The target is an NADPH-dependent FMN reductase-like domain-containing protein from Burkholderiales.

Target sequence: MTRIVALSGSLSRPSRTRALVTAIAERIADGRPAGTDARIDIVDIAELASSLAGVTSFERLPAPVAAAQDLLTQADVVVLGSPVYKGSYSGLFKHFIDLLDPTRLRGKVAVLAATGGSDRHALVLEHQWRPLASFLELHTVPAGVYVRDSEFEQYQLAADRVASQARIELAAAQARALLGWPLVSATTVALAA

Starting minibinder: SEEEKRKKVKERSRKILEEEGFSEELIEKFQEFLEKVDFEGFSEDFLVKHLVYTLIAAFKARQ

Modelled complex:
């Protein structure tokens, strides 16, 4: 059983960020080898917000927060997503991470994801998400996934956004490779051209 | 039915790559590659999306 946990740092419902991290998790799972089971769980900060916001102690965490931490601890793969709020991940996303024992994330495969309103935020994953993931000693895939808010229709990534869809598949394929899933890649055909 | 799945993957992938403006030379190399891929255990839809999108992503990264 391979466990994939997608974290959405959005404070909104519905959420483009939730749709994005869900799509990434699904693309990873869809490439599983025959006889391999995969489970996807979503940790949604918008759903946790009322339990999470008032937490000022590491002791006796609220049950929903503790349960979400247990999901992350059991994951083989985490998808760490947030909208860009004020140049970074959301404050409650970071608060949730601050409450987690970082040793429980060490060595997990990770995909970094963000949604935002501007092309100027495309490097936010490299400036904000990736240093955090490095501190947590996550095994991050090279492809970060940034999708503009305008690429979603009714809170779903539009199918005709081929560049973003291809970026999602690249990140998913990199995650599957780190899981040791023997998948053929067309990358060598492109490099040979 | 493996033969039929391969035929459909080749047809669908060609359409997508033509629509994305790929050269006939690269499309033919990709078609030859598809003859060598083991399709066992994977759906037609997964194979098209995975193989075509990884090609597109790698090609765009070179530009």
């Amino acid at each position: 059983m391979t466990r994939i946990v997608a974290l959405s740092g959005s404070l909104s419902r519905p959420s483009r960020t939730r749709a994005l991290v869900t799509a990434i998790a699904e693309r990873i799972a869809d490439g599983r080898p025959a006889g391999t089971d995969a489970r996807i769980d979503i940790v949604d900060i918008a759903e946790l917000a009322s339990s999470l916001a008032g937490v000022t102690s590491f002791e006796r965490l609220p049950a929903p927060v503790a349960a979400a931490q247990d999901l992350l601890t059991q994951a083989d793969v985490v998808v760490l997503g947030s909208p860009v709020y004020k140049g970074s991940y959301s404050g409650l996303f970071k608060h949730f991470i601050d409450l987690l024992d970082p040793t429980r994330l060490r060595g997990k495969v990770a995909v970094l994801a963000a949604t935002g309103g501007s092309d100027r935020h495309a490097l936010v994953l490299e400036h904000q998400w990736r240093p955090l993931a490095s501190f947590l000693e996550l095994h991050t895939v090279p492809a970060g996934v940034y999708v503009r808010d305008s690429e979603f229709e009714q809170y779903q990534l539009a199918a005709d956004r081929v560049a973003s869809q291809a970026r999602i598949e690249l990140a998913a394929a990199q995650a599957r490779a780190l899981l040791g899933w023997p998948l053929v890649s067309a990358t060598t055909v492109a490099l040979a051209a | 039915s493996e033969e039929e799945k391969r035929k459909k993957v080749k047809e669908r992938s060609r359409k997508i790559l033509e629509e994305e403006g790929f050269s006939e030379e690269l499309i033919e190399k990709f078609q030859e590659f598809l003859e060598k891929v083991d399709f066992e255990g994977f759906s037609e839809d997964f194979l098209v999306k995975h193989l075509v999108y990884t090609l597109i992503a790698a090609f765009k990264a070179r530009q």

All structures and binding effects described here are computed rather than measured.

## Design 1: H50I

Problem: H50I replaces polar His50 in binder helix 3 with a branched hydrocarbon. The starting design has no reliable placement on the target, so its contacts are unknown. Determine whether the variant's predicted binding matches, exceeds or falls short of the start's.

Solution: It is predicted to fall short. Lost hydrogen bonding is a possible cause, but this variant's placement is also uncertain.

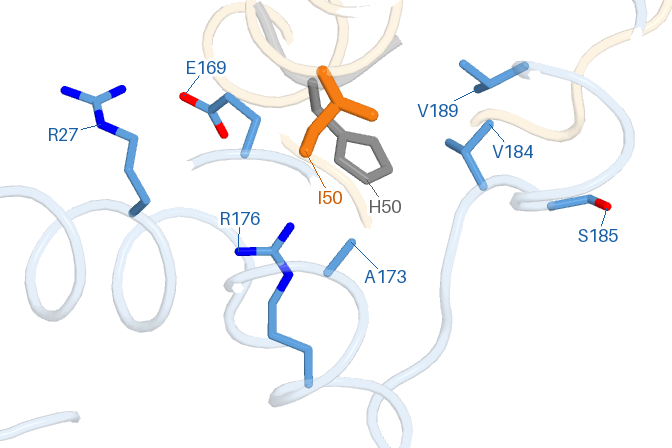
H50I, with the old side chain gray, the new one orange, and target residues including Glu169, Arg176 and Val184 blue. These views use one predicted model apiece and draw its polar contacts as dashes; the text goes by what most predictions agree on, which may be fewer bonds.

## Design 2: F30I

Problem: F30I trades an aromatic ring in binder helix 2 for a smaller hydrophobic side chain. Relative to the start, is the variant predicted to bind more tightly or more loosely?

Solution: More loosely, by prediction. There are no dependable contacts to explain why.

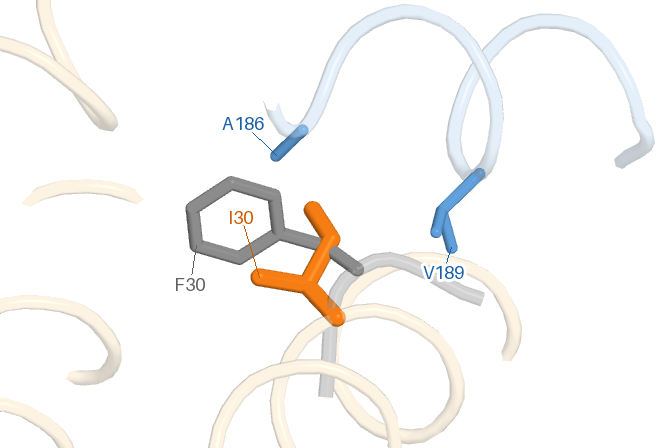
F30I with target Ala186 and Val189.

## Design 3: F46L

Problem: F46L removes a ring from binder helix 3 while keeping the position nonpolar. Is the variant modelled as a stronger or weaker binder than the start?

Solution: Weaker in the model. Its placement is unresolved, though the result suggests that phenylalanine's size or flat shape matters here.

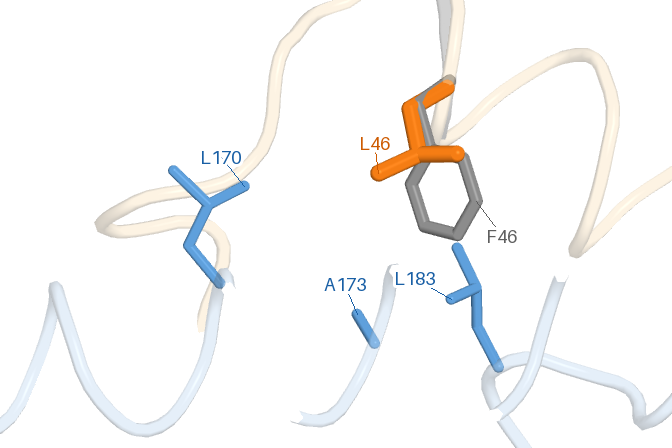
F46L with target Leu170, Ala173 and Leu183, the old binder overlaid on the new pose.

## Design 4: F33D

Problem: F33D puts a short, negatively charged side chain in place of Phe33 in binder helix 2. What does it do to predicted affinity?

Solution: It lowers predicted affinity. Aspartate offers little hydrophobic surface and suits helices poorly; with no trustworthy contacts, either could be responsible.

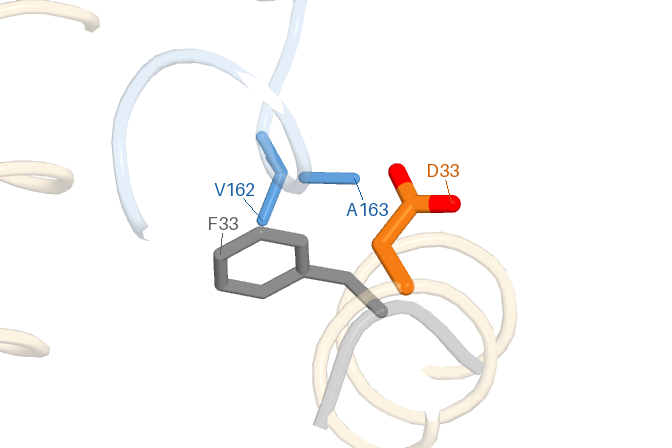
F33D with target Val162 and Ala163, the old binder overlaid on the new pose.

## Design 5: F46L and A58G

Problem: F46L now comes with A58G, which removes a methyl group farther along binder helix 3. Is the variant a stronger predicted binder than the start?

Solution: No, it is predicted to be weaker, and its placement stays unclear. Glycine may loosen the helix, but F46L is already unfavorable alone.

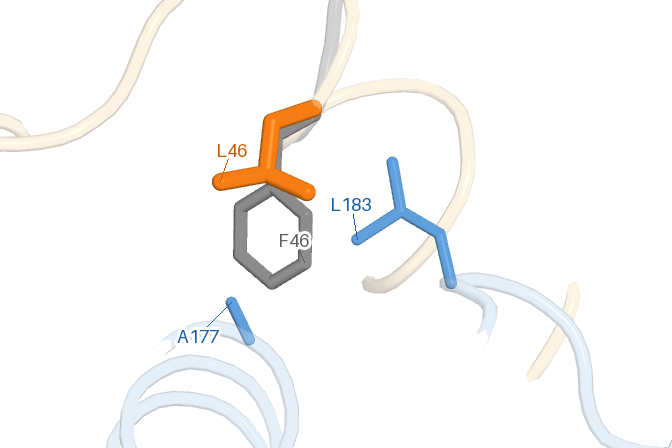
F46L with target Ala177 and Leu183, the old binder overlaid on the new pose.

## Design 6: L51I and F59I

Problem: L51I and F59I put isoleucine at two hydrophobic positions in binder helix 3. Determine whether the variant retains, exceeds or falls short of the start's computed binding.

Solution: Computed binding falls short, with no reliable contacts to interpret. Isoleucine branches next to the backbone, which may make the helix less stable.

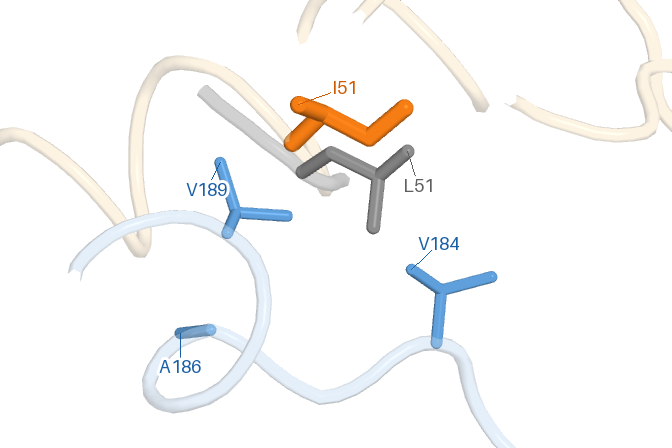
L51I with target Val184, Ala186 and Val189.

## Design 7: K49Q and R62K

Problem: In binder helix 3, K49Q removes a positive charge, while R62K keeps one but offers fewer hydrogen-bond donors. Is predicted binding tighter or looser than at the start?

Solution: Predicted binding is looser. Without a settled placement, neither substitution can be singled out.

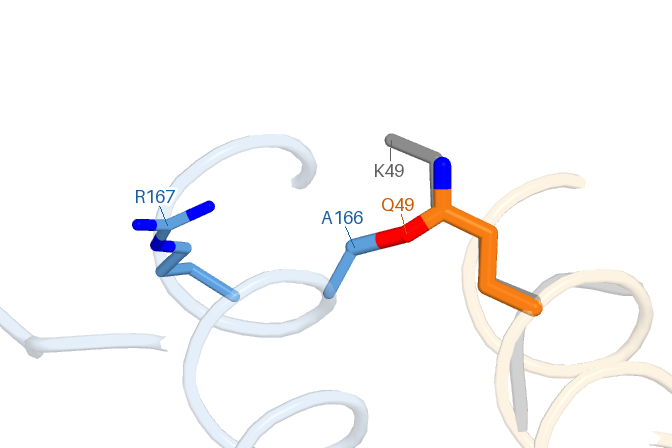
K49Q with target Ala166 and Arg167, the old binder overlaid on the new pose.

## Design 8: H50S and L51I

Problem: H50S shortens a polar side chain in binder helix 3, and L51I reshapes its neighbor. Is the variant expected to be a stronger or weaker binder than the start?

Solution: It is expected to be weaker. Serine may lack histidine's reach, but the contacts are uncertain and L51I could also contribute.

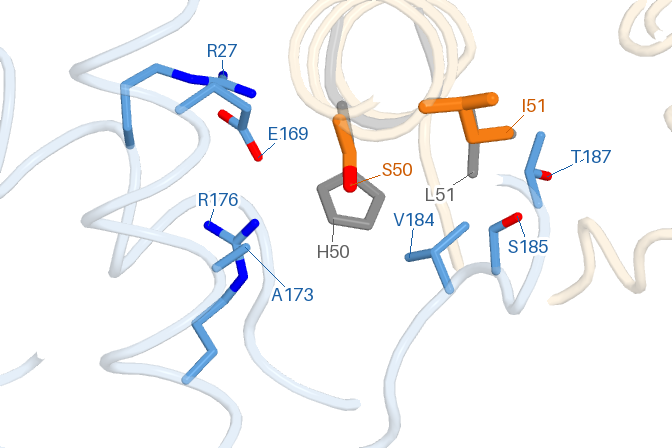
H50S and L51I with target residues including Glu169, Arg176 and Val184.

## Design 9: L51I

Problem: L51I alone moves a side-chain branch closer to the backbone of binder helix 3. What does it do to modelled affinity?

Solution: It lowers modelled affinity, so it may account for part of the losses in designs 6 and 8. Placement remains uncertain, but isoleucine's shape seems ill suited here. The start is still the best design so far.

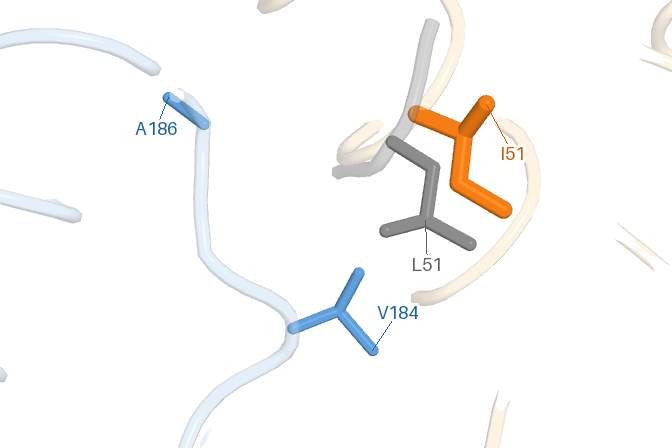
L51I with target Val184 and Ala186.

## Design 10: F33I and F46H

Problem: F33I removes a ring from binder helix 2, and F46H makes one in helix 3 smaller and more polar. Is the variant predicted to bind more strongly than the start?

Solution: No, it is predicted to bind more weakly. Contacts are again unresolved, but together with designs 3 and 4, this suggests a preference for large hydrophobic rings at these positions.

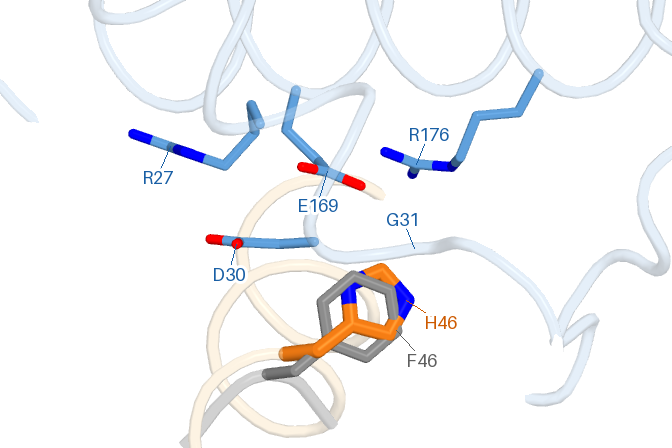
F46H with target residues including Arg27, Asp30 and Gly31.

## Design 11: L51F and Y53L

Problem: In binder helix 3, L51F adds a ring, while Y53L replaces tyrosine with a smaller, nonpolar side chain. Determine whether predicted binding matches, exceeds or falls short of the start's.

Solution: It is predicted to exceed it, and the binder now has a well-defined placement. Binder Phe51 rests against target Leu183, while binder Leu53 lies along a target helix at Gln165, Ala166 and Glu169. The ring plausibly adds hydrophobic contact, and leucine may fit over the small alanine better than tyrosine, though their contributions cannot be separated. Both substitutions carry forward.

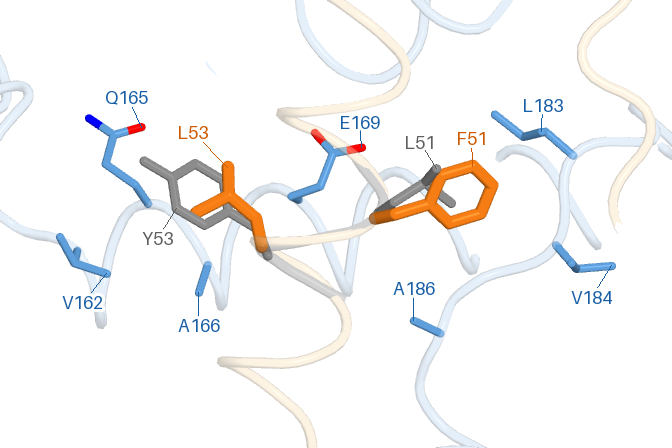
Y53L and L51F with target residues including Gln165, Ala166, Glu169 and Leu183.

## Design 12: H50R and R62L

Problem: H50R and R62L both alter binder helix 3. In the best design so far, His50 hydrogen-bonds to target Glu169, Arg176 and the Val184 backbone, and presses against Glu169 and Leu183. Binder Arg62 hydrogen-bonds to the target backbone at Ala190 and Ala193 and touches Ala190 and Leu191. Is predicted binding tighter or looser?

Solution: Far looser, by prediction, and the defined placement is lost. Arginine at binder position 50 may be too long or be repelled by target Arg176, while leucine cannot make Arg62's side-chain hydrogen bonds. Neither substitution is kept.

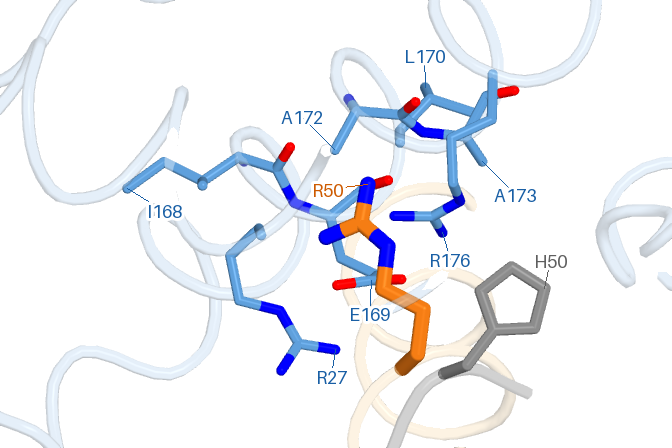
H50R with target residues including Glu169 and Arg176, the variant overlaid on the earlier design's pose.

## Design 13: H50F

Problem: H50F puts a nonpolar ring where binder His50 bridges target Glu169, Arg176 and Val184. Is the variant a stronger or weaker predicted binder than the best design so far?

Solution: It is predicted to be far weaker and can no longer be placed reliably. A ring alone is apparently insufficient, which points to histidine's hydrogen-bonding nitrogens. His50 stays.

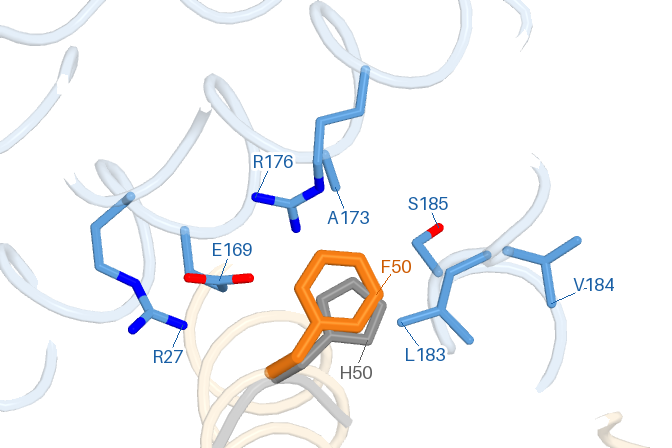
H50F with target residues including Glu169, Arg176 and Val184, the variant overlaid on the earlier design's pose.

## Design 14: F30E and K60R

Problem: F30E introduces a negative charge in binder helix 2, where Phe30 contacts target Ala186. K60R changes a lysine in binder helix 3 that has no consistent target partner. What do they do to computed affinity?

Solution: They raise computed affinity, and both carry forward. Binder Glu30 only grazes target Val189, as binder Arg60 does target Val162, which explains little. Elsewhere, binder Phe33 and His50 gain contact with target Ser185, so the benefit may come from a subtle shift in seating. Neither substitution can be credited alone.

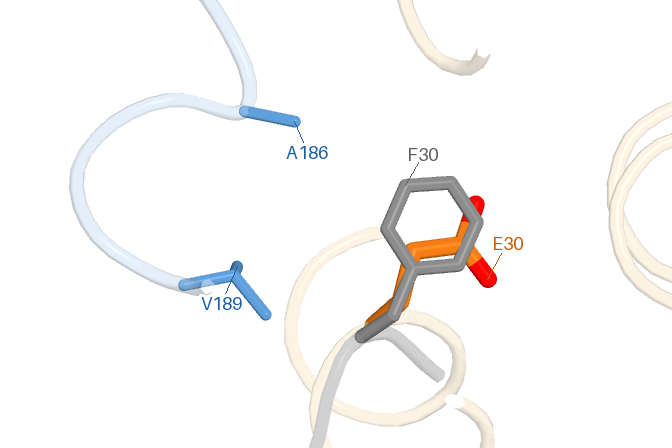
F30E with target Ala186 and Val189.

## Design 15: F42Y

Problem: F42Y adds a hydroxyl to Phe42, a binder loop residue lying against target Gly31, Arg32 and Leu183. Is the variant a stronger predicted binder than the best design so far?

Solution: Yes, it is predicted to be stronger, and the substitution is kept. Tyr42 preserves those contacts and adds a hydrogen bond to the backbone of target Gly31, the likely source of the gain.

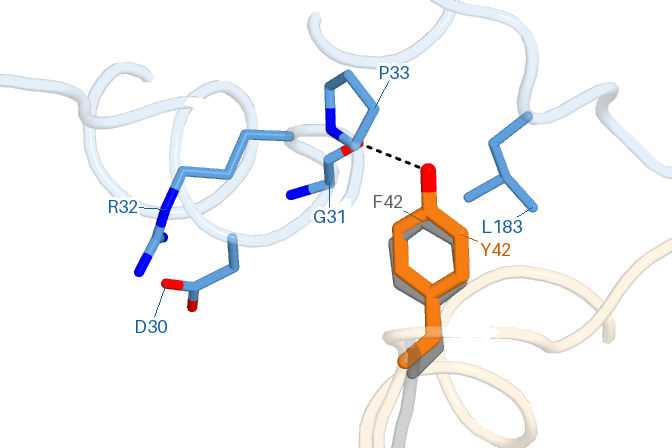
F42Y with target residues including Gly31, Arg32 and Leu183.

## What the predictions favor

Design 15 is the best overall. It carries F30E, F42Y, L51F, Y53L and K60R, and is predicted to bind far better than the start, through a confidently modelled interface.

Final sequence: SEEEKRKKVKERSRKILEEEGFSEELIEKEQEFLEKVDFEGYSEDFLVKHFVLTLIAAFRARQ

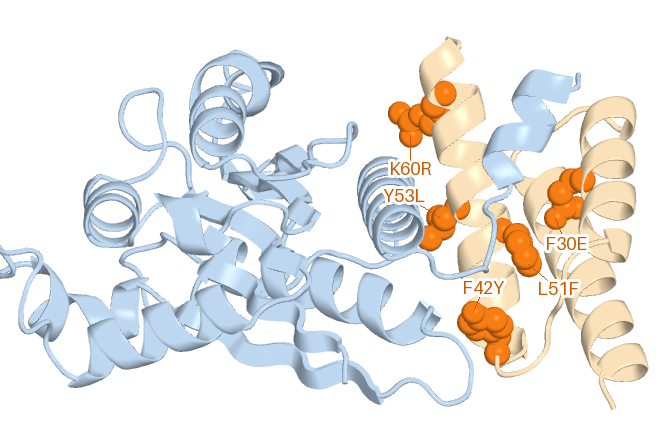
The final complex, with the target pale blue, the binder pale orange and side chains that differ from the start as orange spheres.

The predictions favor a polar anchor surrounded by hydrophobic packing. Binder His50 is that anchor, linking target Glu169, Arg176 and the Val184 backbone, and every design that replaces it fares worse. Binder position 42 favors tyrosine, a ring that can also hydrogen-bond to the target backbone.

Around these, the models favor aromatic binder residues at Phe46, against target Arg27, Asp30, Gly31 and Leu183, and at Phe33, against target Val184 to Ala186 and Val189. Binder Phe51 and Leu53 are supported as a pair, as are Glu30 and Arg60, although of these only Leu53 is among the final interface's clear contacts. Binder Ile56 and Ala57 extend the nonpolar contact around target Ala166 but are untested.

The predictions argue against replacing binder His50, giving up the phenylalanines at 33 and 46, or placing isoleucine at 51. Keeping binder Arg62 also looks prudent, though it is only ever changed alongside another residue.